The target is a MoaF-like domain-containing protein from Comamonas, and the sequence shown may be just one domain of it. The site considered here spans several strands and their neighbouring loops.

Target sequence: MHYTGALLGREAVIQFPESTAQVRYSVRGDLHWCVTDKNGNVTQGNERLSYLQLSDTLHFLNWIEKTGFTVSQVIDTENGTVKAFWSYADEFSERGHRASMFVDGTFHFV

The binder is an antibody Fv, numbered sequentially along each chain.

Starting sequences: VH: EVQLVQSGAEVKKPGSSVKVSCKASGGSAIRSLTSWVRQAPGQGLEWMGGIIPSSGTANYAQKFQGRVTITADESTSTAYMELSSLRSEDTAVYYCARWQLILRRLQISWGQGTLVTVSS VL: NFMLTQPHSVSESPGKTVTISCTRSSGSFGSNGAYWYQQRPGSAPTTVIYRNSNRQSGVPDRFSGSIDSSSNSASLTISGLKTEDEADYYCQSLDDSLRALVFGGGTKLTVL

Predicted structure:
Amino acid sequence: MHYTGALLGREAVIQFPESTAQVRYSVRGDLHWCVTDKNGNVTQGNERLSYLQLSDTLHFLNWIEKTGFTVSQVIDTENGTVKAFWSYADEFSERGHRASMFVDGTFHFV
Amino acid sequence: EVQLVQSGAEVKKPGSSVKVSCKASGGSAIRSLTSWVRQAPGQGLEWMGGIIPSSGTANYAQKFQGRVTITADESTSTAYMELSSLRSEDTAVYYCARWQLILRRLQISWGQGTLVTVSS
Amino acid sequence: NFMLTQPHSVSESPGKTVTISCTRSSGSFGSNGAYWYQQRPGSAPTTVIYRNSNRQSGVPDRFSGSIDSSSNSASLTISGLKTEDEADYYCQSLDDSLRALVFGGGTKLTVL
């Protein structure tokens, strides 16, 4: 089972349209993240990754935060891009009371 | 933190309609639920209905079906609740509440309330 | 369709711990769970707990929420009671079949 890959042990910055994430991938497969919005407000957390390296340059990362906020993302280290699928609770959704959105970002190692 | 500001108090006659607005300050790019809840004097909270502004999908409590219309204008971050065929028992404070993601955390904010008085 | 039943009132002394129950008559609270709101006299409600046990930002950690599946109930627990905790408390759950929110009748907390 491939719950590991070349990102482990590395740090990066991911730029999203509304926020910037500083991320650290521990060698043990944990994620430390720190997100700053455009107003300077900060939140952070630590997650256990489900991580599969798909190719030399494509990395598939998944995690569930304590609040239930769920992220699936593919990082392309060659082109410096992130495609993320965010899932979160929505009381009125017909899809198991969940809503979602795609978010594009840029990625670079620190 | 998001603040919800509602329109001012209204005095209405039986048989008329009222439309209450609820504007979110700061706006949000994240899809959110807006609910309307009322509270008659000395009574508990009663859910009237809700809307998801990005889809325009609204749901109503059975008690209010046919009398309530909930809409949203996403460009102004404003939701509206209109209650028709007003009766004296519709006298209440009307609240909006909004489910919103802020910094990847859920926050449920409440408006200050709008008193609607129905009297002859 | 279900009802949420709360005690009409509870009271306790400052510094003590109180638990407010919320029993769901049918179906489970589910993954979206129980919500708790505080309403001080003359004020709009504020959110205390979302989805069973998550405190909203700014809520003191002496407030906690839990679910007991065996009794099909949610609980709001307030430790280290303060006089400013005197308020009405409402639980809320989702009626999945009607796509509707259901509120409990509310519990008046008195701190004596």

Every structure and outcome here comes from computational prediction, not measurement, and real binding may differ. Each step alters the parent sequence, meaning the best design up to that point.

What does heavy-chain L103->V do? The leucine lies in CDR-H3, and its contacts are unknown because the starting antibody cannot be placed reliably on the target.

Predicted affinity increases greatly, and the substitution is carried forward. The complex now has a defined arrangement, with valine against target F69, W86 and Y88. A shorter, branched side chain may help the loop settle onto the target.

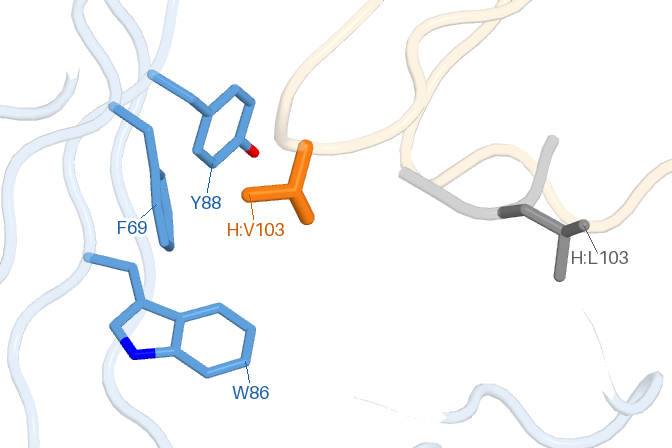
Heavy-chain L103->V near target F69, W86 and Y88, with the old binder laid onto the new pose (old side chain gray, new orange, target residues blue). Dashes in these pictures mark polar contacts in a single prediction; the discussion ignores those that don't recur across predictions.

How does heavy-chain R104->M fare together with light-chain S31->Q? The CDR-H3 arginine rests against target W33 and F69 and forms a salt bridge with E65, while the CDR-L1 serine makes a backbone hydrogen bond to target H97.

The pair scores far below the parent sequence and is dropped. No reliable binding arrangement remains. Methionine cannot keep the salt bridge, which is a plausible cause, but the light-chain substitution may also contribute.

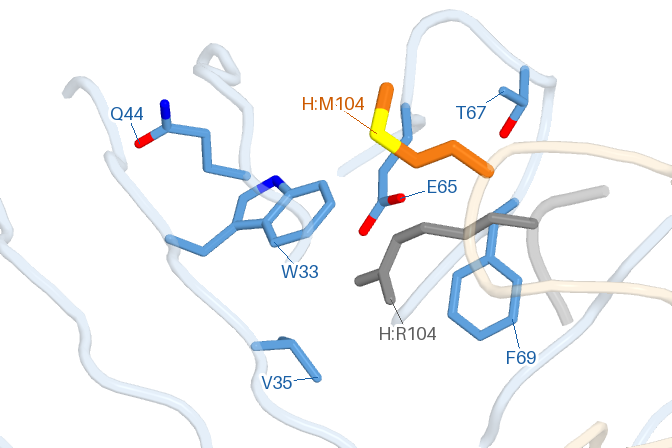
Heavy-chain R104->M with target W33, E65 and F69.

What follows from light-chain R51->V? This CDR-L2 arginine forms a salt bridge with target E91 and a hydrogen bond to the backbone of target A89.

The substitution is predicted to be severely damaging, so arginine stays. The antibody loses its defined placement, probably because valine's side chain can supply neither polar interaction.

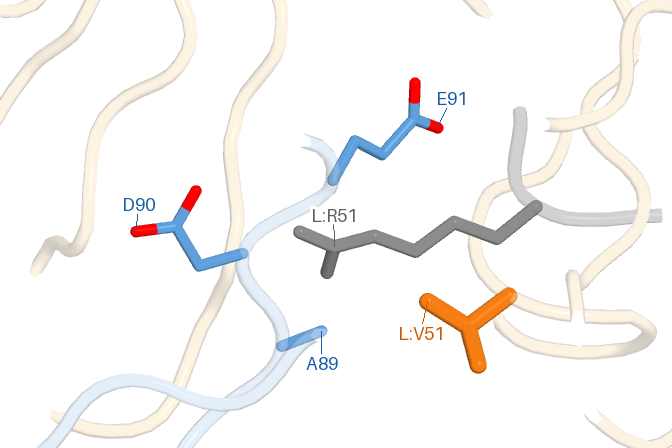
Light-chain R51->V beside target A89, D90 and E91.

Where does heavy-chain L101->Q rank? In the parent sequence, this CDR-H3 leucine lies against target D90.

It ranks worse and is not kept. Glutamine contacts target Y88, and light-chain R99 gains contact with target F92. These gains apparently fail to offset having a polar amide where a hydrophobic side chain sat.

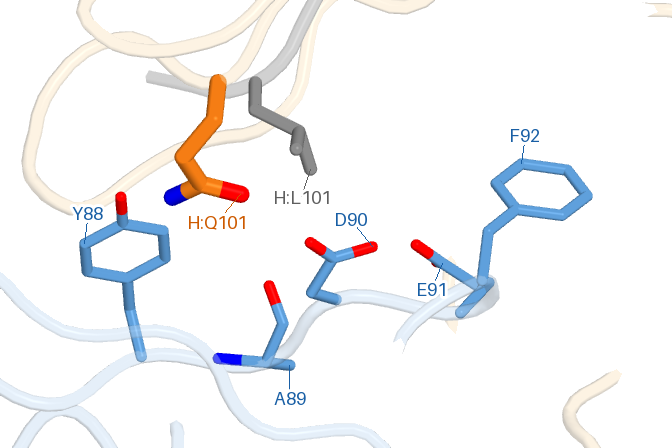
Heavy-chain L101->Q with target Y88, D90 and F92.

What happens when heavy-chain R31->V accompanies light-chain R99->K? The first arginine, in CDR-H1, forms a salt bridge with target D90. The second, in CDR-L3, lies against target E94, pairs with its charge and hydrogen-bonds to the backbone of target F92.

This step scores above the parent sequence, and both substitutions are adopted. Valine has no lasting target contact, while lysine rests on target F92. The antibody shifts, bringing heavy-chain L101 against target Y88 and removing the packing of light-chain Y35 and D96 against target E91 and H97, respectively. The new seating may outweigh the lost salt bridges, though neither substitution can be credited alone.

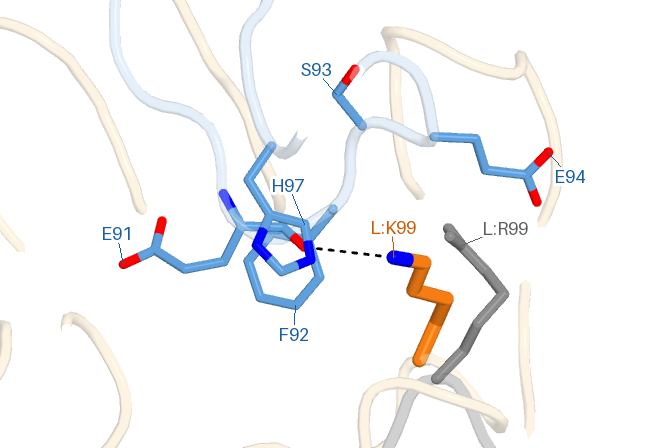
Light-chain R99->K near target E91, F92 and E94.

How does the design respond to light-chain N54->F, at a CDR-L2 position with no consistent target contact?

The substitution is predicted to be tolerated, with about the same rank, and the parent sequence stays. Phenylalanine reaches target T67, and heavy-chain R105 meets target T43. These added contacts seem to contribute little.

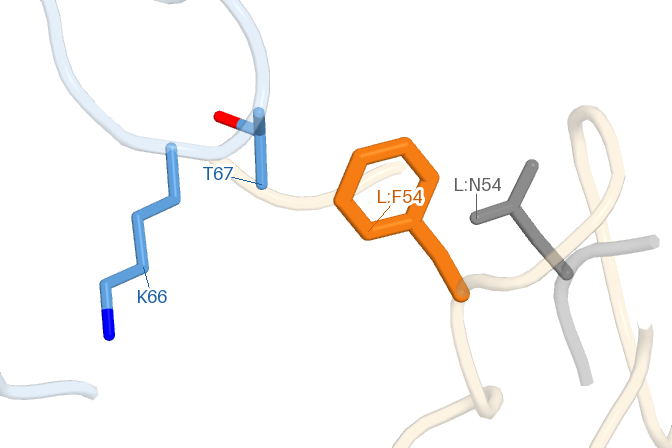
Light-chain N54->F beside target K66 and T67.

What is the effect of light-chain R51->D? The CDR-L2 arginine still engages the backbone of target A89 and the charge of target E91.

Predicted affinity decreases sharply, and the variant is discarded. Aspartate puts a negative charge close to target E91, and light-chain D96 loses its hydrogen bond to target H97. Repulsion probably hurts, but neutral valine also fares badly here, suggesting that arginine's own interactions matter.

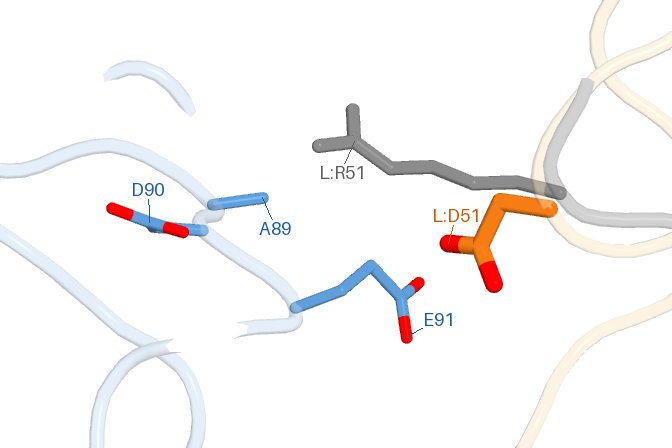
Light-chain R51->D with target A89, D90 and E91.

What comes of heavy-chain S54->F? This CDR-H2 serine only grazes target F92 and S93.

The variant ranks far worse, so serine remains. With phenylalanine, the antibody cannot be positioned with confidence. The ring may be too large for the space beside the target loop, since a light contact need not mean spare room.

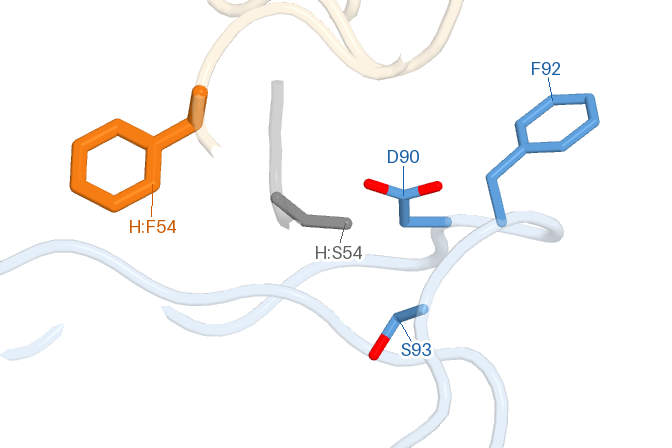
Heavy-chain S54->F near target D90, F92 and S93, with the variant laid onto the earlier design's pose.

How does heavy-chain S32->L compare with the parent sequence? This serine, in CDR-H1, just brushes target D90 and F92.

The substitution is predicted to be advantageous and joins the parent sequence. Leucine sits against both target residues, and its larger hydrophobic side chain likely fills space that serine leaves open.

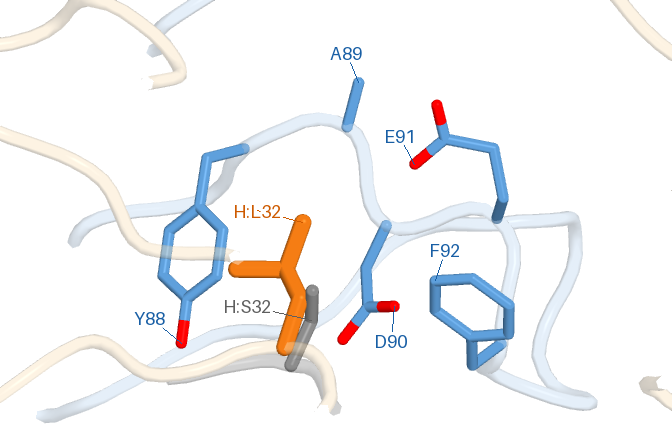
Heavy-chain S32->L with target Y88, D90 and F92.

What do heavy-chain I52->L and V103->Q do together? The CDR-H2 isoleucine touches target F92. The CDR-H3 valine by now lies against target D37, N41 and T43, with a backbone hydrogen bond to that threonine.

They score below the parent sequence, and neither is kept. Leucine still touches target F92, while glutamine contacts target T43 and hydrogen-bonds to target D37 and the backbone of N41. Heavy-chain L32 and R104 gain packing against target Y88 and E65, respectively, but heavy-chain I102 leaves target N41, and light-chain K99 loses its hydrogen bond to the backbone of target E91. The new hydrogen bonds may come at the expense of fit, although either substitution could be responsible.

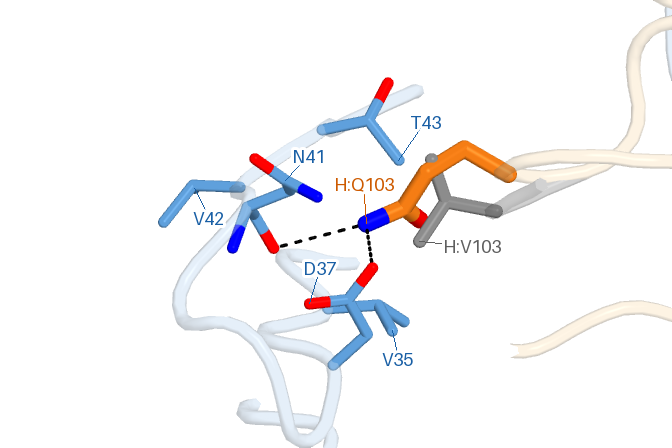
Heavy-chain V103->Q among target D37, N41 and T43.

How does heavy-chain L101->N fare, now that this CDR-H3 leucine rests on target F69 and Y88?

Predicted affinity decreases, and leucine is retained. Asparagine keeps only the contact with target Y88. Heavy-chain G26, I102 and V103 lose interactions with target N39, N41 and D37, respectively, although heavy-chain R104 gains packing against target E65 and light-chain R51 against target A89. Taken with the glutamine result, this suggests that the position favors a hydrophobic side chain over an amide.

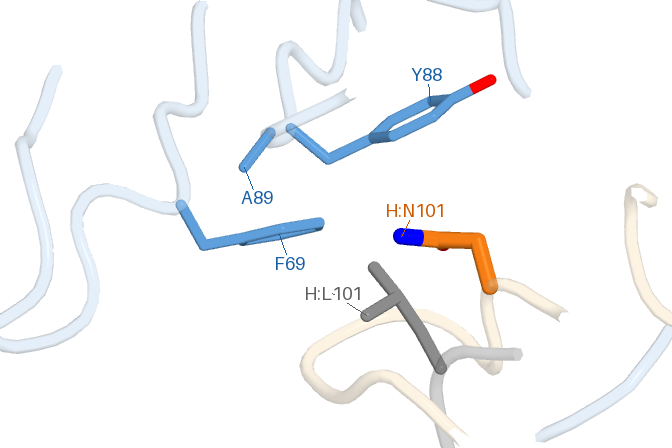
Heavy-chain L101->N with target F69, Y88 and A89.

What results from combining heavy-chain L32->M with light-chain R51->F? The CDR-H1 leucine contacts target D90 and F92, and the CDR-L2 arginine bonds to target A89 and E91.

The combination is predicted to be highly damaging and is set aside. The antibody moves to a different surface, with methionine against target V13, Q22 and V110 and phenylalanine against target V13, Q15 and H108. Losing the arginine is the likelier cause, given its other replacements, but methionine's effect is not isolated.

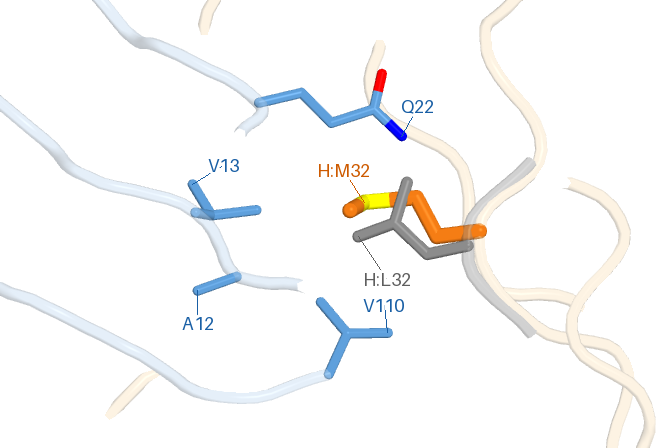
Heavy-chain L32->M near target V13, Q22 and V110, with the old binder laid onto the new pose.

Where does heavy-chain S28->F leave the design? This CDR-H1 serine makes only glancing contact with target E18.

It scores about level with the parent sequence and is not adopted. Phenylalanine lies against target E18, and heavy-chain L32 picks up target Y88. There appears to be room for a ring, but perhaps little to gain from placing it against a charged loop residue.

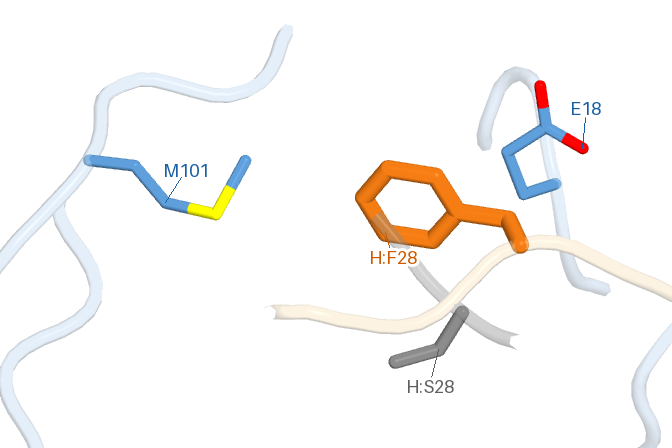
Heavy-chain S28->F with target E18 and M101.

What happens with heavy-chain A29->P and L32->I, both in CDR-H1? The alanine makes a backbone hydrogen bond to target E18, and the leucine touches target D90 and F92.

Predicted affinity is essentially unchanged, so the parent sequence stands. Proline, which has no backbone NH, contacts target E18 without the hydrogen bond. Isoleucine touches target Y88 and D90, and heavy-chain I30 gains target W86. Gains and losses may balance, but the two substitutions cannot be judged separately.

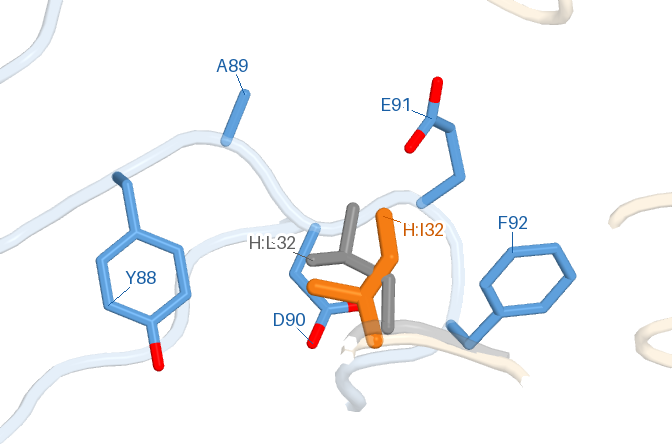
Heavy-chain L32->I beside target Y88, D90 and F92.

The best design overall carries heavy-chain R31->V, S32->L and L103->V with light-chain R99->K. It ranks far better than the start, and its interface is predicted with confidence.

Final sequences: VH: EVQLVQSGAEVKKPGSSVKVSCKASGGSAIVLLTSWVRQAPGQGLEWMGGIIPSSGTANYAQKFQGRVTITADESTSTAYMELSSLRSEDTAVYYCARWQLIVRRLQISWGQGTLVTVSS VL: NFMLTQPHSVSESPGKTVTISCTRSSGSFGSNGAYWYQQRPGSAPTTVIYRNSNRQSGVPDRFSGSIDSSSNSASLTISGLKTEDEADYYCQSLDDSLKALVFGGGTKLTVL

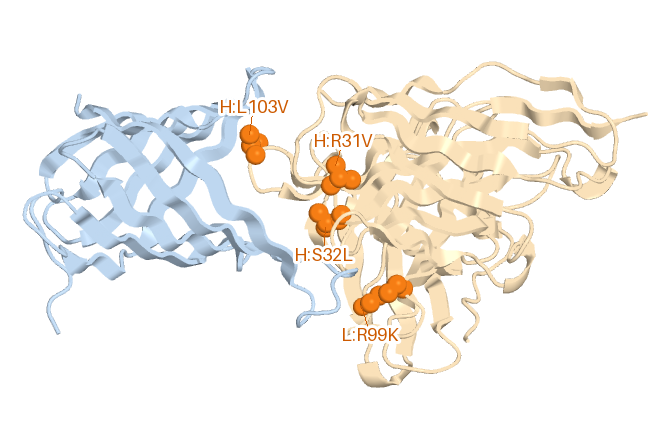
The whole final complex, with the target pale blue, the binder pale orange and side chains that differ from the start as orange spheres.

Against this target, the predictions favor a largely hydrophobic cradle around target F92, formed by heavy-chain L32, L33, I52 and W99 and light-chain L94, K99 and L101. Beside it, they favor arginine at light-chain 51 to engage target E91 and the backbone of A89, with light-chain Y35 and D96 hydrogen-bonding to target E91 and H97.

Along the strands, the preferred CDR-H3 has hydrophobic L101 on target F69 and Y88, compact V103 by target D37, N41 and T43, and R104 lying against target W33 and F69 while pairing with E65. The evidence for that arginine comes only from a double substitution.

The predictions disfavor replacing light-chain R51 with an acidic or hydrophobic residue, putting an amide at heavy-chain 101, or placing a bulky ring at heavy-chain 54. Rings at heavy-chain 28 and light-chain 54 add contacts but bring no expected gain in affinity.